# Mutations at the interface between a nanobody and a bacterial immunity protein

A phenylalanine, the second of an adjacent pair on a target helix, forms the centre of this binding site. The target is a colicin immunity protein/pyocin immunity protein from Micromonosporaceae, and the binder is a 119-residue nanobody. All structures and binding outcomes described here are computational predictions, not measurements.

Target sequence: MDVGDDTKGRALELVRLLRDPRLPDSETDSLLVELVRITRCPHVSDLMFFRDPSLSDQEVVEQALSYRPFT

Starting nanobody: QVQLVESGGGLVQAGGSLRLSCAASGYSISSYYMGWYRQAPGKERELVAGILSSGSITYYADSVKGRFTISRDNAKNTVYLQMNSLKPEDTAVYYCAAIDARNLNSRYWGQGTQVTVSS

The two are predicted to dock like this:
Amino acid sequence: MDVGDDTKGRALELVRLLRDPRLPDSETDSLLVELVRITRCPHVSDLMFFRDPSLSDQEVVEQALSYRPFT
Amino acid sequence: QVQLVESGGGLVQAGGSLRLSCAASGYSISSYYMGWYRQAPGKERELVAGILSSGSITYYADSVKGRFTISRDNAKNTVYLQMNSLKPEDTAVYYCAAIDARNLNSRYWGQGTQVTVSS
């Protein structure tokens, strides 16, 4: 089992869930906390919702996993 | 269509505070994610703060966390950015944006308001 593949797959699932406009508000915070934890990227909300032009789900995951906090 | 007008910018000394307002007309912002972006001379526009349509989820850039607060008042169709402990590095044109929660490529921009922080 490749840990990177497992993490990437879960991150992609979380992005898809968070971007669904029908997601209940009660679930949003916990899913976002998990996504930040597994990608180690505190800026994933920016990537998902605020980039112009918008990023694909895959681009969000790839950029979040590439995040370097002290560069 | 949505029109956004920013106000509240100006010149302020380092350590001071400003409150930016972004008033929307044409549509209700209740179904929009709202963001404050800034662009300093010679730099790319960057997200400063964002707030989802419900208002309970917010995002802040690391450089402003703890100093800036985004809020929204859907009844007044307005979003705010409270900027405290301002630094010269915060000098920029600040833009408000409304982002359609159902189509993230559908977004509207204000014309911007200048914030200048003197040392």
């Amino acid at each position: 089992m490749d840990v990177g593949d497992d993490t990437k797959g879960r991150a992609l699932e979380l992005v898809r869930l968070l971007r669904d406009p029908r997601l209940p508000d009660s679930e949003t915070d916990s899913l976002l906390v998990e996504l930040v934890r597994i990608t180690r990227c505190p800026h994933v909300s920016d990537l998902m919702f605020f980039r112009d032009p918008s990023l694909s789900d895959q681009e969000v995951v790839e950029q979040a996993l590439s995040y370097r906090p002290f560069t | 269509q949505v029109q956004l007008v920013e106000s509240g910018g100006g010149l302020v000394q380092a350590g001071g505070s400003l409150r930016l307002s972004c008033a929307a007309s044409g549509y209700s912002i209740s179904s929009y994610y709202m963001g404050w972006y800034r662009q300093a001379p010679g730099k790319e526009r960057e997200l400063v703060a964002g707030i989802l349509s419900s208002g309970s989820i917010t995002y802040y850039a690391d450089s402003v966390k703890g100093r800036f607060t985004i809020s929204r008042d859907n009844a007044k169709n307005t979003v705010y950015l409270q900027m405290n402990s301002l630094k010269p590095e915060d000098t920029a044109v600040y833009y408000c944006a409304a982002i359609d929660a159902r189509n993230l490529n559908s977004r509207y921009w204000g014309q911007g308001t200048q914030v200048t922080v003197s040392s």

Numbering runs sequentially along each chain and follows no antibody scheme. Initially, target Phe50 is surrounded by binder Tyr33, Leu47, Leu52 and Ile99, while binder Tyr37 and Arg107 hydrogen-bond to its backbone. Of the nanobody's three variable loops (CDR1 to CDR3), CDR2 also reaches target Thr28, Asp29 and His43, and CDR3 reaches target Pro21 and Ser54.

All mutations are in the binder. Each mutant is built from and compared with the parent, the best design at that point, and its mutations carry forward only if it improves on that parent.

## Binder residues around the phenylalanine pair

Y33V+L104Y pushes predicted binding downward. In CDR1, Tyr33 covers target Phe49 and Phe50, whereas the shorter valine reaches only Phe50. In CDR3, Tyr104 keeps the leucine's contact with Phe49 and adds target Arg19. However, binder Leu52 loses Phe50, and the hold of binder Tyr59 and Asp62 on target His43 loosens, which may outweigh the addition.

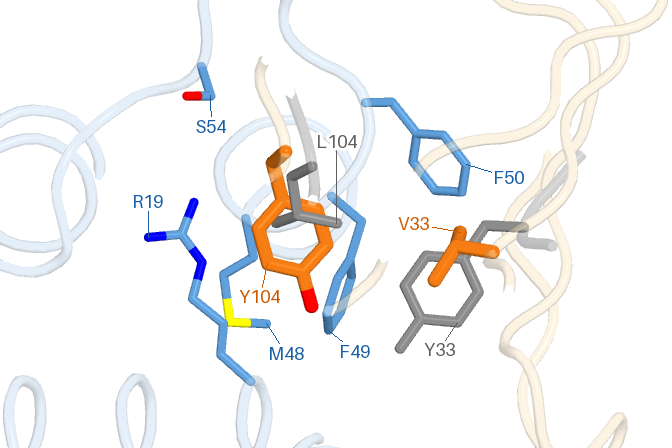
Y33V+L104Y near target Arg19, Phe49 and Phe50, with old side chains in gray, new ones in orange and target residues in blue. Each close-up shows one of several predicted models, with close polar atoms joined by dashes; some don't hold up in repeat predictions, and the text doesn't count them.

The Y33Q+L52K mutant is predicted to bind the target far worse. Tyr33 and the CDR2 residue Leu52 both lie against the target's phenylalanine pair in the parent. The mutant cannot be placed reliably, but bringing a polar and a charged group to this hydrophobic surface is a plausible cost.

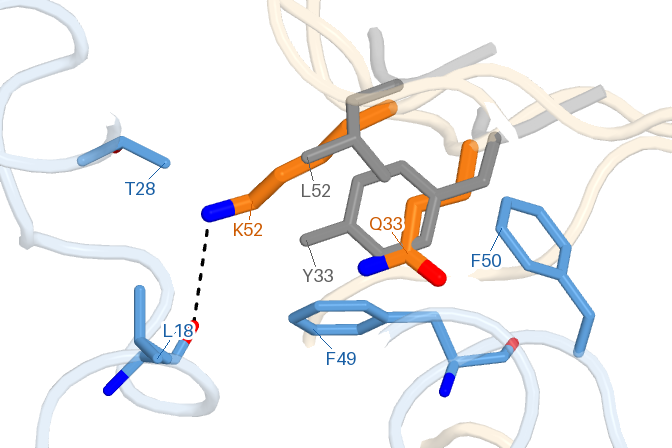
Y33Q+L52K beside target Leu18, Thr28, Phe49 and Phe50.

In this binder, Y33F+N105I reduces modelled binding. Phenylalanine preserves the ring that meets target Phe49 and Phe50, but isoleucine lacks the amide with which CDR3 Asn105 can hydrogen-bond to target Ser54 and its backbone. The new contacts are uncertain, so neither mutation can be singled out.

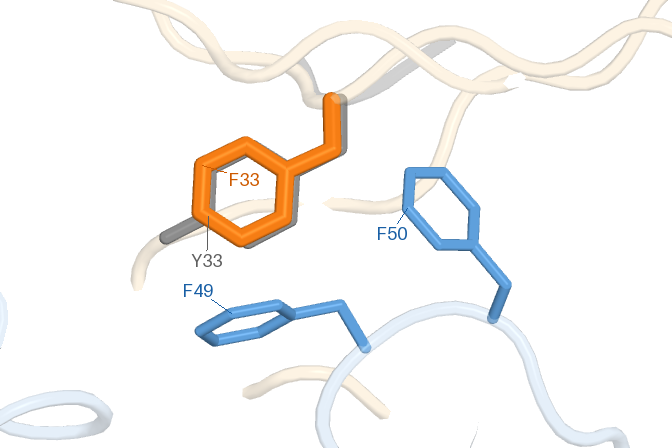
Y33F beside target Phe49 and Phe50.

For Y33R+L52T+Y59K, the computed effect on binding is strongly unfavorable. Besides both residues that cover the phenylalanine pair, it replaces CDR2 Tyr59, which hydrogen-bonds to target His43 and rests against His43 and Asp46. No dependable structure emerges, though making all three positions more polar probably sacrifices hydrophobic packing.

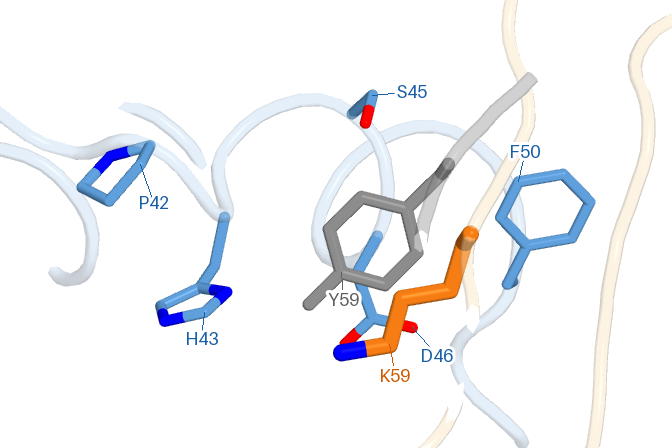
Y59K near target His43, Asp46 and Phe50.

## The CDR3 edge and the bases of the loops

Compared with the parent, the binder carrying S54N+L104I shows a loss of predicted affinity. Binder position 54, in CDR2, only grazes target Asp25 as serine, and Asp25 and Asp29 as asparagine. Ile104 exchanges target Phe49 for target Ser54, whose backbone loses its hydrogen bond with binder Asn105. Branching near the backbone may unsettle CDR3, and a new contact between binder Ile57 and target Leu32 does not compensate.

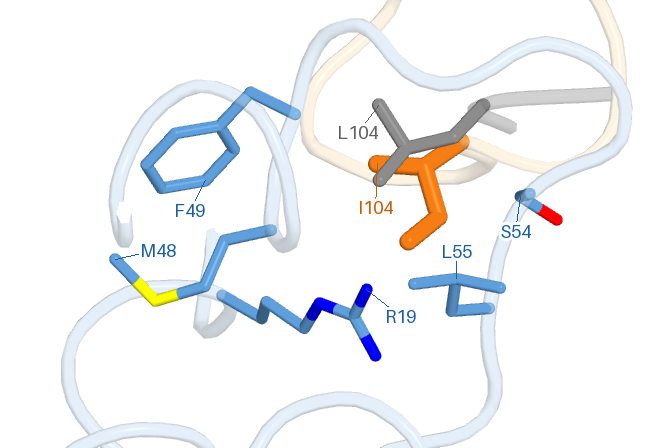
L104I near target Arg19, Phe49 and Ser54.

The G35S+L104M mutant is expected to associate less readily than the parent. CDR1 Ser35 presses against target Phe50, which glycine only skims, and Met104 adds target Arg19 while retaining Phe49. Binder Tyr59 gains contact with Phe50 as binder Tyr33 loses it. One interpretation is that even a small side chain at position 35 crowds the space around that ring.

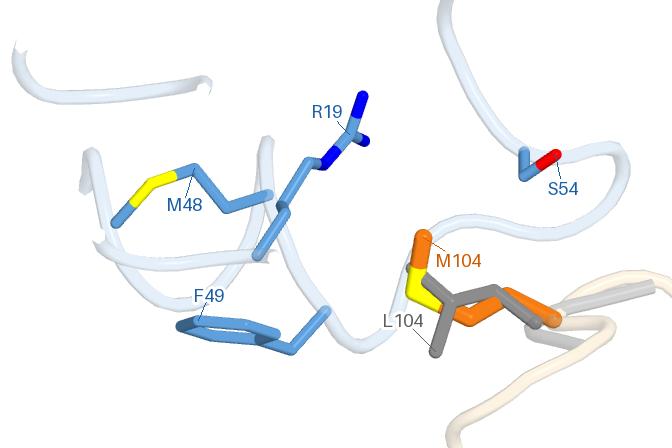
L104M near target Arg19, Met48 and Phe49.

I51R+Y59F moves computed binding downward. CDR2 Ile51 has only marginal contact with target Phe50 and typically points into the nanobody core, where arginine would fit poorly. Phe59 lacks the hydroxyl available for bonding to target His43. Either could matter, but the mutant's geometry is unresolved.

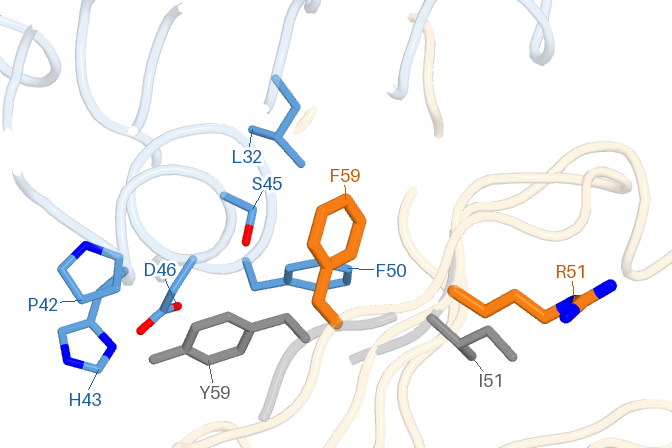
I51R+Y59F with target Leu32, His43, Asp46 and Phe50.

The M34S+L52K+I99T mutant binds far worse in the prediction. In the parent, Leu52 meets both target phenylalanines and CDR3 Ile99 meets Phe50, while CDR1 Met34 hardly reaches it. Without a trustworthy complex, the loss of nonpolar surroundings for Phe50 is a likely but unconfirmed cause.

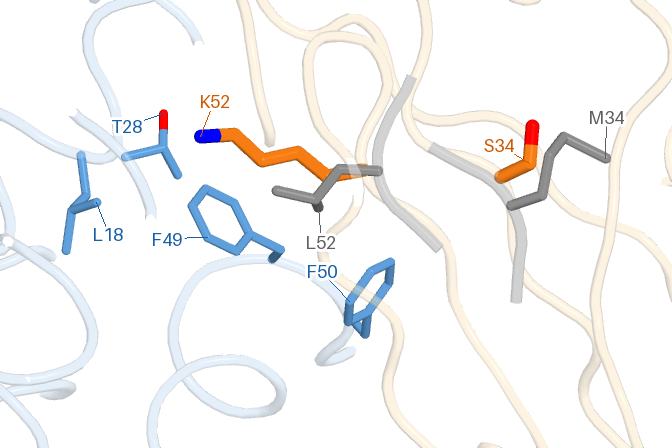
M34S+L52K with target Leu18, Phe49 and Phe50.

In this nanobody, I51L+L104Y lowers predicted binding. It reshapes a side chain at the fringe of target Phe50 and enlarges one that contacts target Phe49. The resulting binding mode is too uncertain for contacts to explain the decline.

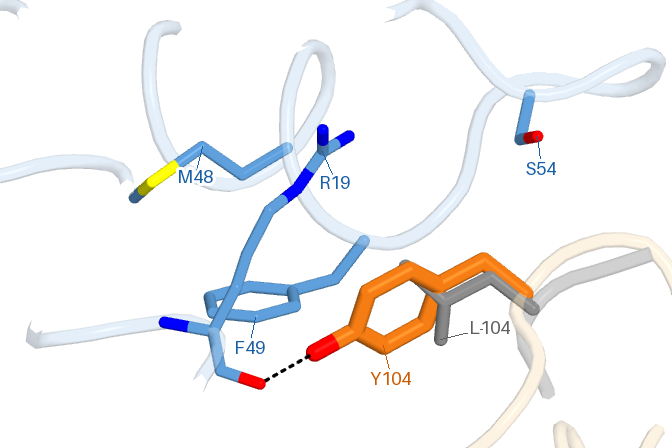
L104Y near target Arg19, Met48, Phe49 and Ser54.

## The loops facing target Pro21 and the acidic helix

The predicted effect of S31E+Y33N+R102Y on binding is favorable, and this mutant becomes the parent. CDR1 position 31 has no persistent target contact before or after. Asn33 retains target Phe50 but releases Phe49, so an aromatic ring is not essential here. CDR3 Tyr102 takes over the arginine's contact with target Pro21, which binder Ala101 now also meets, and binder Ile57 gains target Leu32. Aromatic rings stack well on proline, which may contribute, although the three mutations are not separated.

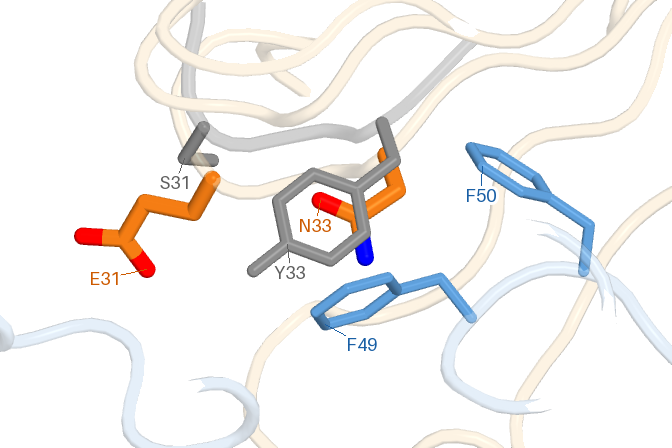
S31E+Y33N with target Phe49 and Phe50.

Relative to this parent, the binder carrying S53A+G55K shows a gain in computed affinity, and both CDR2 mutations are kept. Position 53 stays out of steady contact. Lys55 lies along target Asp25 and Thr28, where glycine offers no lasting interaction, and binder Ile57 shifts from target Leu32 to Asp29. A long, positively charged side chain plausibly suits this acidic helix.

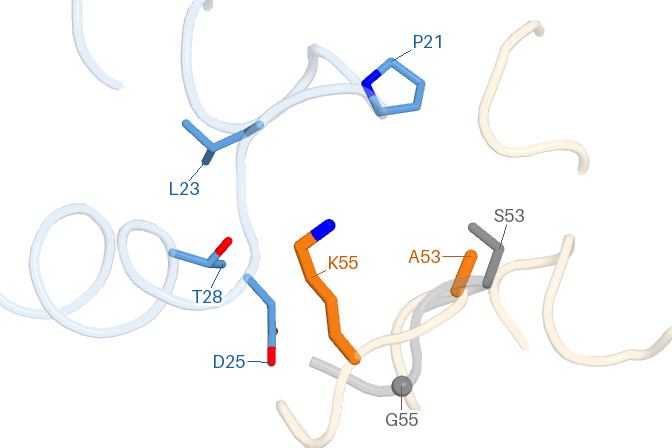
S53A+G55K near target Leu23, Asp25 and Thr28.

The I57T+D100E mutant is predicted to associate more readily than the parent and replaces it. Thr57 keeps the isoleucine's contact with target Thr28 and turns simple packing against Asp29 into a hydrogen bond, a better chemical match for a carboxylate. Neighbouring binder Ser56 now bonds to target Asp25 through both backbone and side chain. CDR3 position 100 makes no stable contact as either acid, though an indirect contribution remains possible.

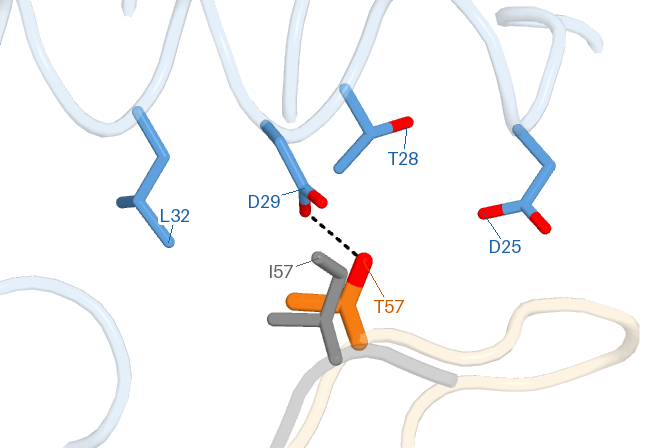
I57T beside target Asp25, Thr28, Asp29 and Leu32.

## CDR2 between the acidic helix and target His43

K55M+Y59T drives modelled binding sharply downward. In the current parent, Lys55 lies against target Asp25 and Thr28 and hydrogen-bonds to Thr28 and the Leu23 backbone; methionine retains only packing with Thr28. Thr59 touches target Asp46 and Phe50 but gives up the tyrosine's contacts with His43 and Ser45. Binder Ser56 and Thr57 also lose target Asp25 and Thr28, respectively, suggesting that the loop loosens as a unit.

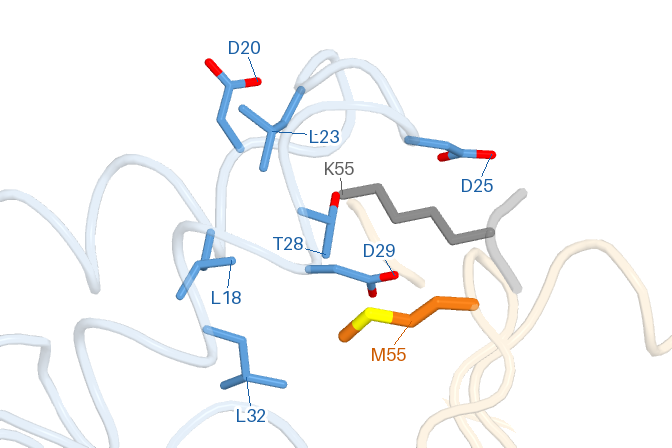
K55M near target Leu23, Asp25, Thr28 and Asp29.

The L52V+Y59K mutant is computed to bind much worse. Local contacts explain little: Val52 still meets both target phenylalanines, and Lys59 keeps target His43 and Asp46, losing Ser45 but adding a hydrogen bond to the Pro42 backbone. The cost may lie further along CDR2, where Thr57 disengages from target Thr28 and Asp29.

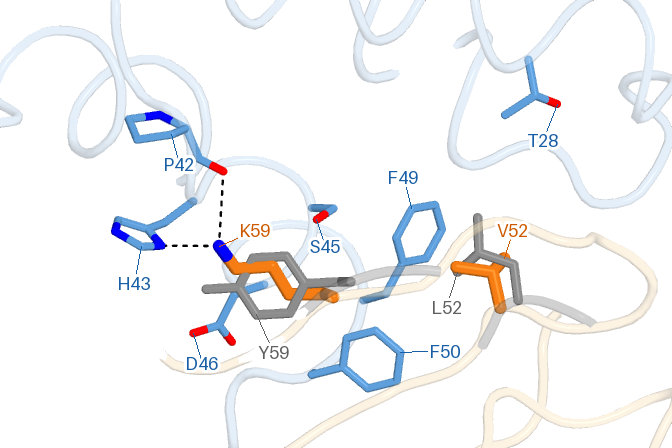
L52V+Y59K with target Pro42, His43, Asp46, Phe49 and Phe50.

In this binder, M34S+G35E+Y59R greatly reduces expected binding. It removes the tyrosine that engages target His43, Ser45 and Asp46, and alters two CDR1 residues at the margin of Phe50. The complex cannot be modelled with confidence, but glutamate may introduce bulk and charge where glycine leaves room.

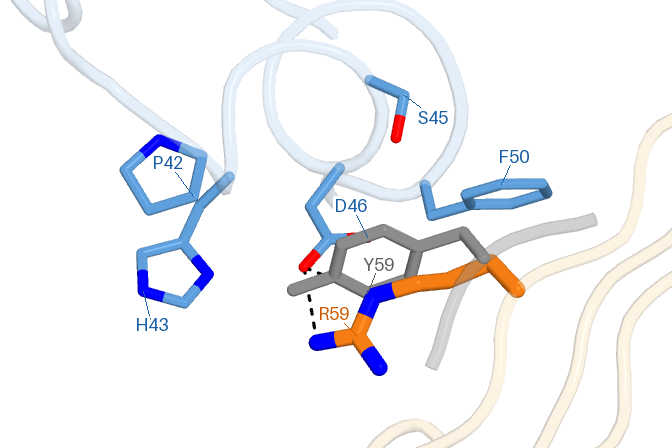
Y59R beside target His43, Ser45 and Asp46.

## The CDR2 and CDR3 flanks

For K55R+Y102N+L104I, the predicted effect is markedly unfavorable. Arg55 preserves the charge but none of the lysine's steady contacts, suggesting that charge alone is insufficient, and binder Ser56 loses a hydrogen bond to target Asp25. Asn102 still meets target Pro21, but binder Ala101 no longer does. Ile104 settles against target Ser54, whereas Leu104 in this parent only brushes that region.

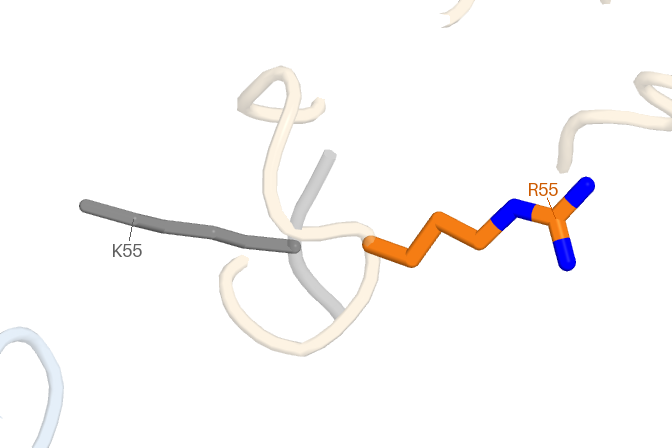
K55R with the old binder overlaid on the new pose, where no target residue is near enough to be drawn.

Compared with the parent, the binder carrying K55G+T57I shows a large loss of predicted affinity. Both mutations restore starting residues. Gly55 has no persistent contact, and Ile57 lies against target Thr28 and Leu32 without bonding to Asp29. Binder Ser56 trades its bonds with target Asp25 for contact with Thr28, and binder Asn33 loses target Phe50. Because Ala53 and Glu100 remain in the binder, this reversal supports the joint importance of Lys55 and Thr57.

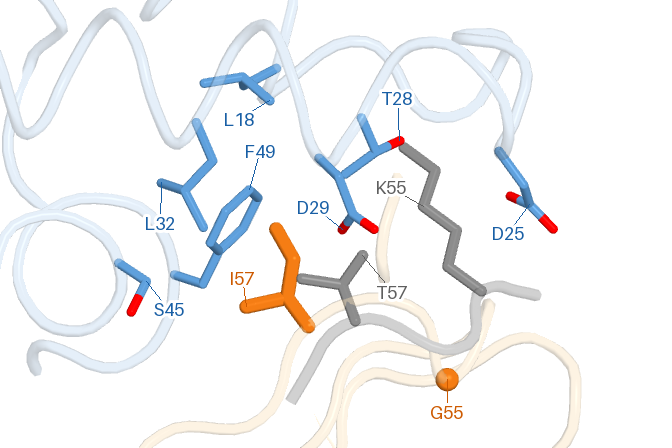
K55G+T57I near target Asp25, Thr28, Asp29 and Leu32.

The Y59T+N105H mutant is modelled as associating less readily than the parent. Thr59 contacts target Phe50 in place of His43, Ser45 and Asp46, and His105 touches target Ser54 without the asparagine's hydrogen bonds. Binder Leu104 gains target Arg19, but binder Ser56 and Thr57 again lose target Asp25 and Thr28. Their recurring loss with Y59T suggests that the tyrosine helps position CDR2.

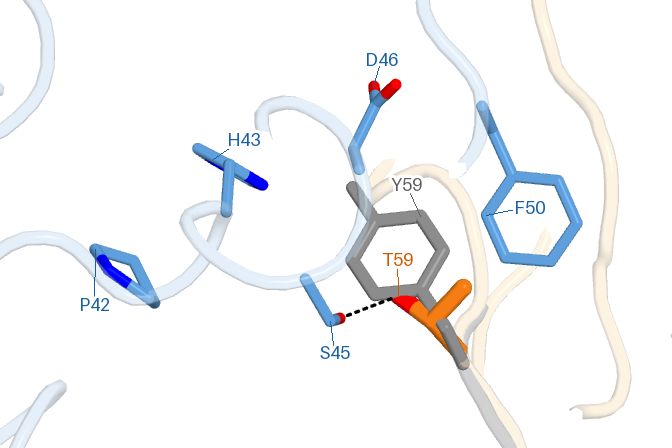
Y59T near target His43, Ser45, Asp46 and Phe50.

## The complete interface

The best design overall carries S31E+Y33N+S53A+G55K+I57T+D100E+R102Y. It is predicted to bind far better than the starting nanobody, and its interface is modelled with confidence.

Final nanobody: QVQLVESGGGLVQAGGSLRLSCAASGYSISEYNMGWYRQAPGKERELVAGILASKSTTYYADSVKGRFTISRDNAKNTVYLQMNSLKPEDTAVYYCAAIEAYNLNSRYWGQGTQVTVSS

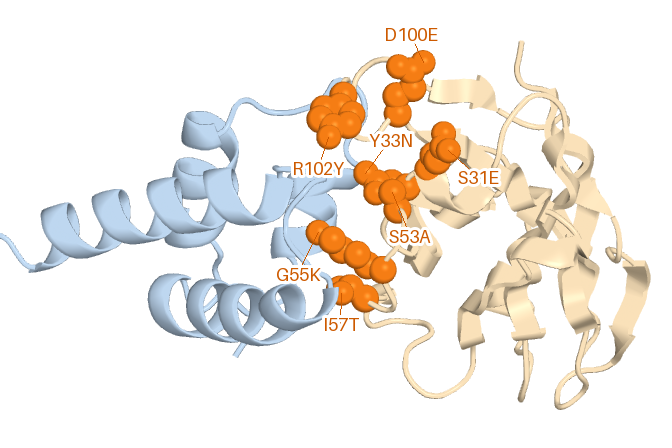
The final complex, with the target in pale blue, the binder in pale orange and side chains that differ from the start as orange spheres.

The predictions favor a largely nonpolar seat for target Phe49 and Phe50, formed by binder Leu47, Leu52 and Ile99, with Tyr37 and Arg107 bonding to the target backbone. Binder position 33 accepts asparagine, while position 35 appears best left as glycine.

Around this centre, they favor specific polar partners: binder Lys55, Ser56 and Thr57 for target Asp25, Thr28 and Asp29; binder Tyr59 and Asp62 for target His43; and binder Asn105 for target Ser54. Binder Ala101 and Tyr102 offer target Pro21 a methyl group and an aromatic face.

The predictions disfavor shortening Leu52 or making it polar, replacing Tyr59 or Lys55, and giving up the hydrogen bonds of binder positions 57 and 105. No mutant that replaces Leu104 improves on its parent, even with added contact to target Arg19. Since every mutant combines mutations, these preferences for single positions remain inferences.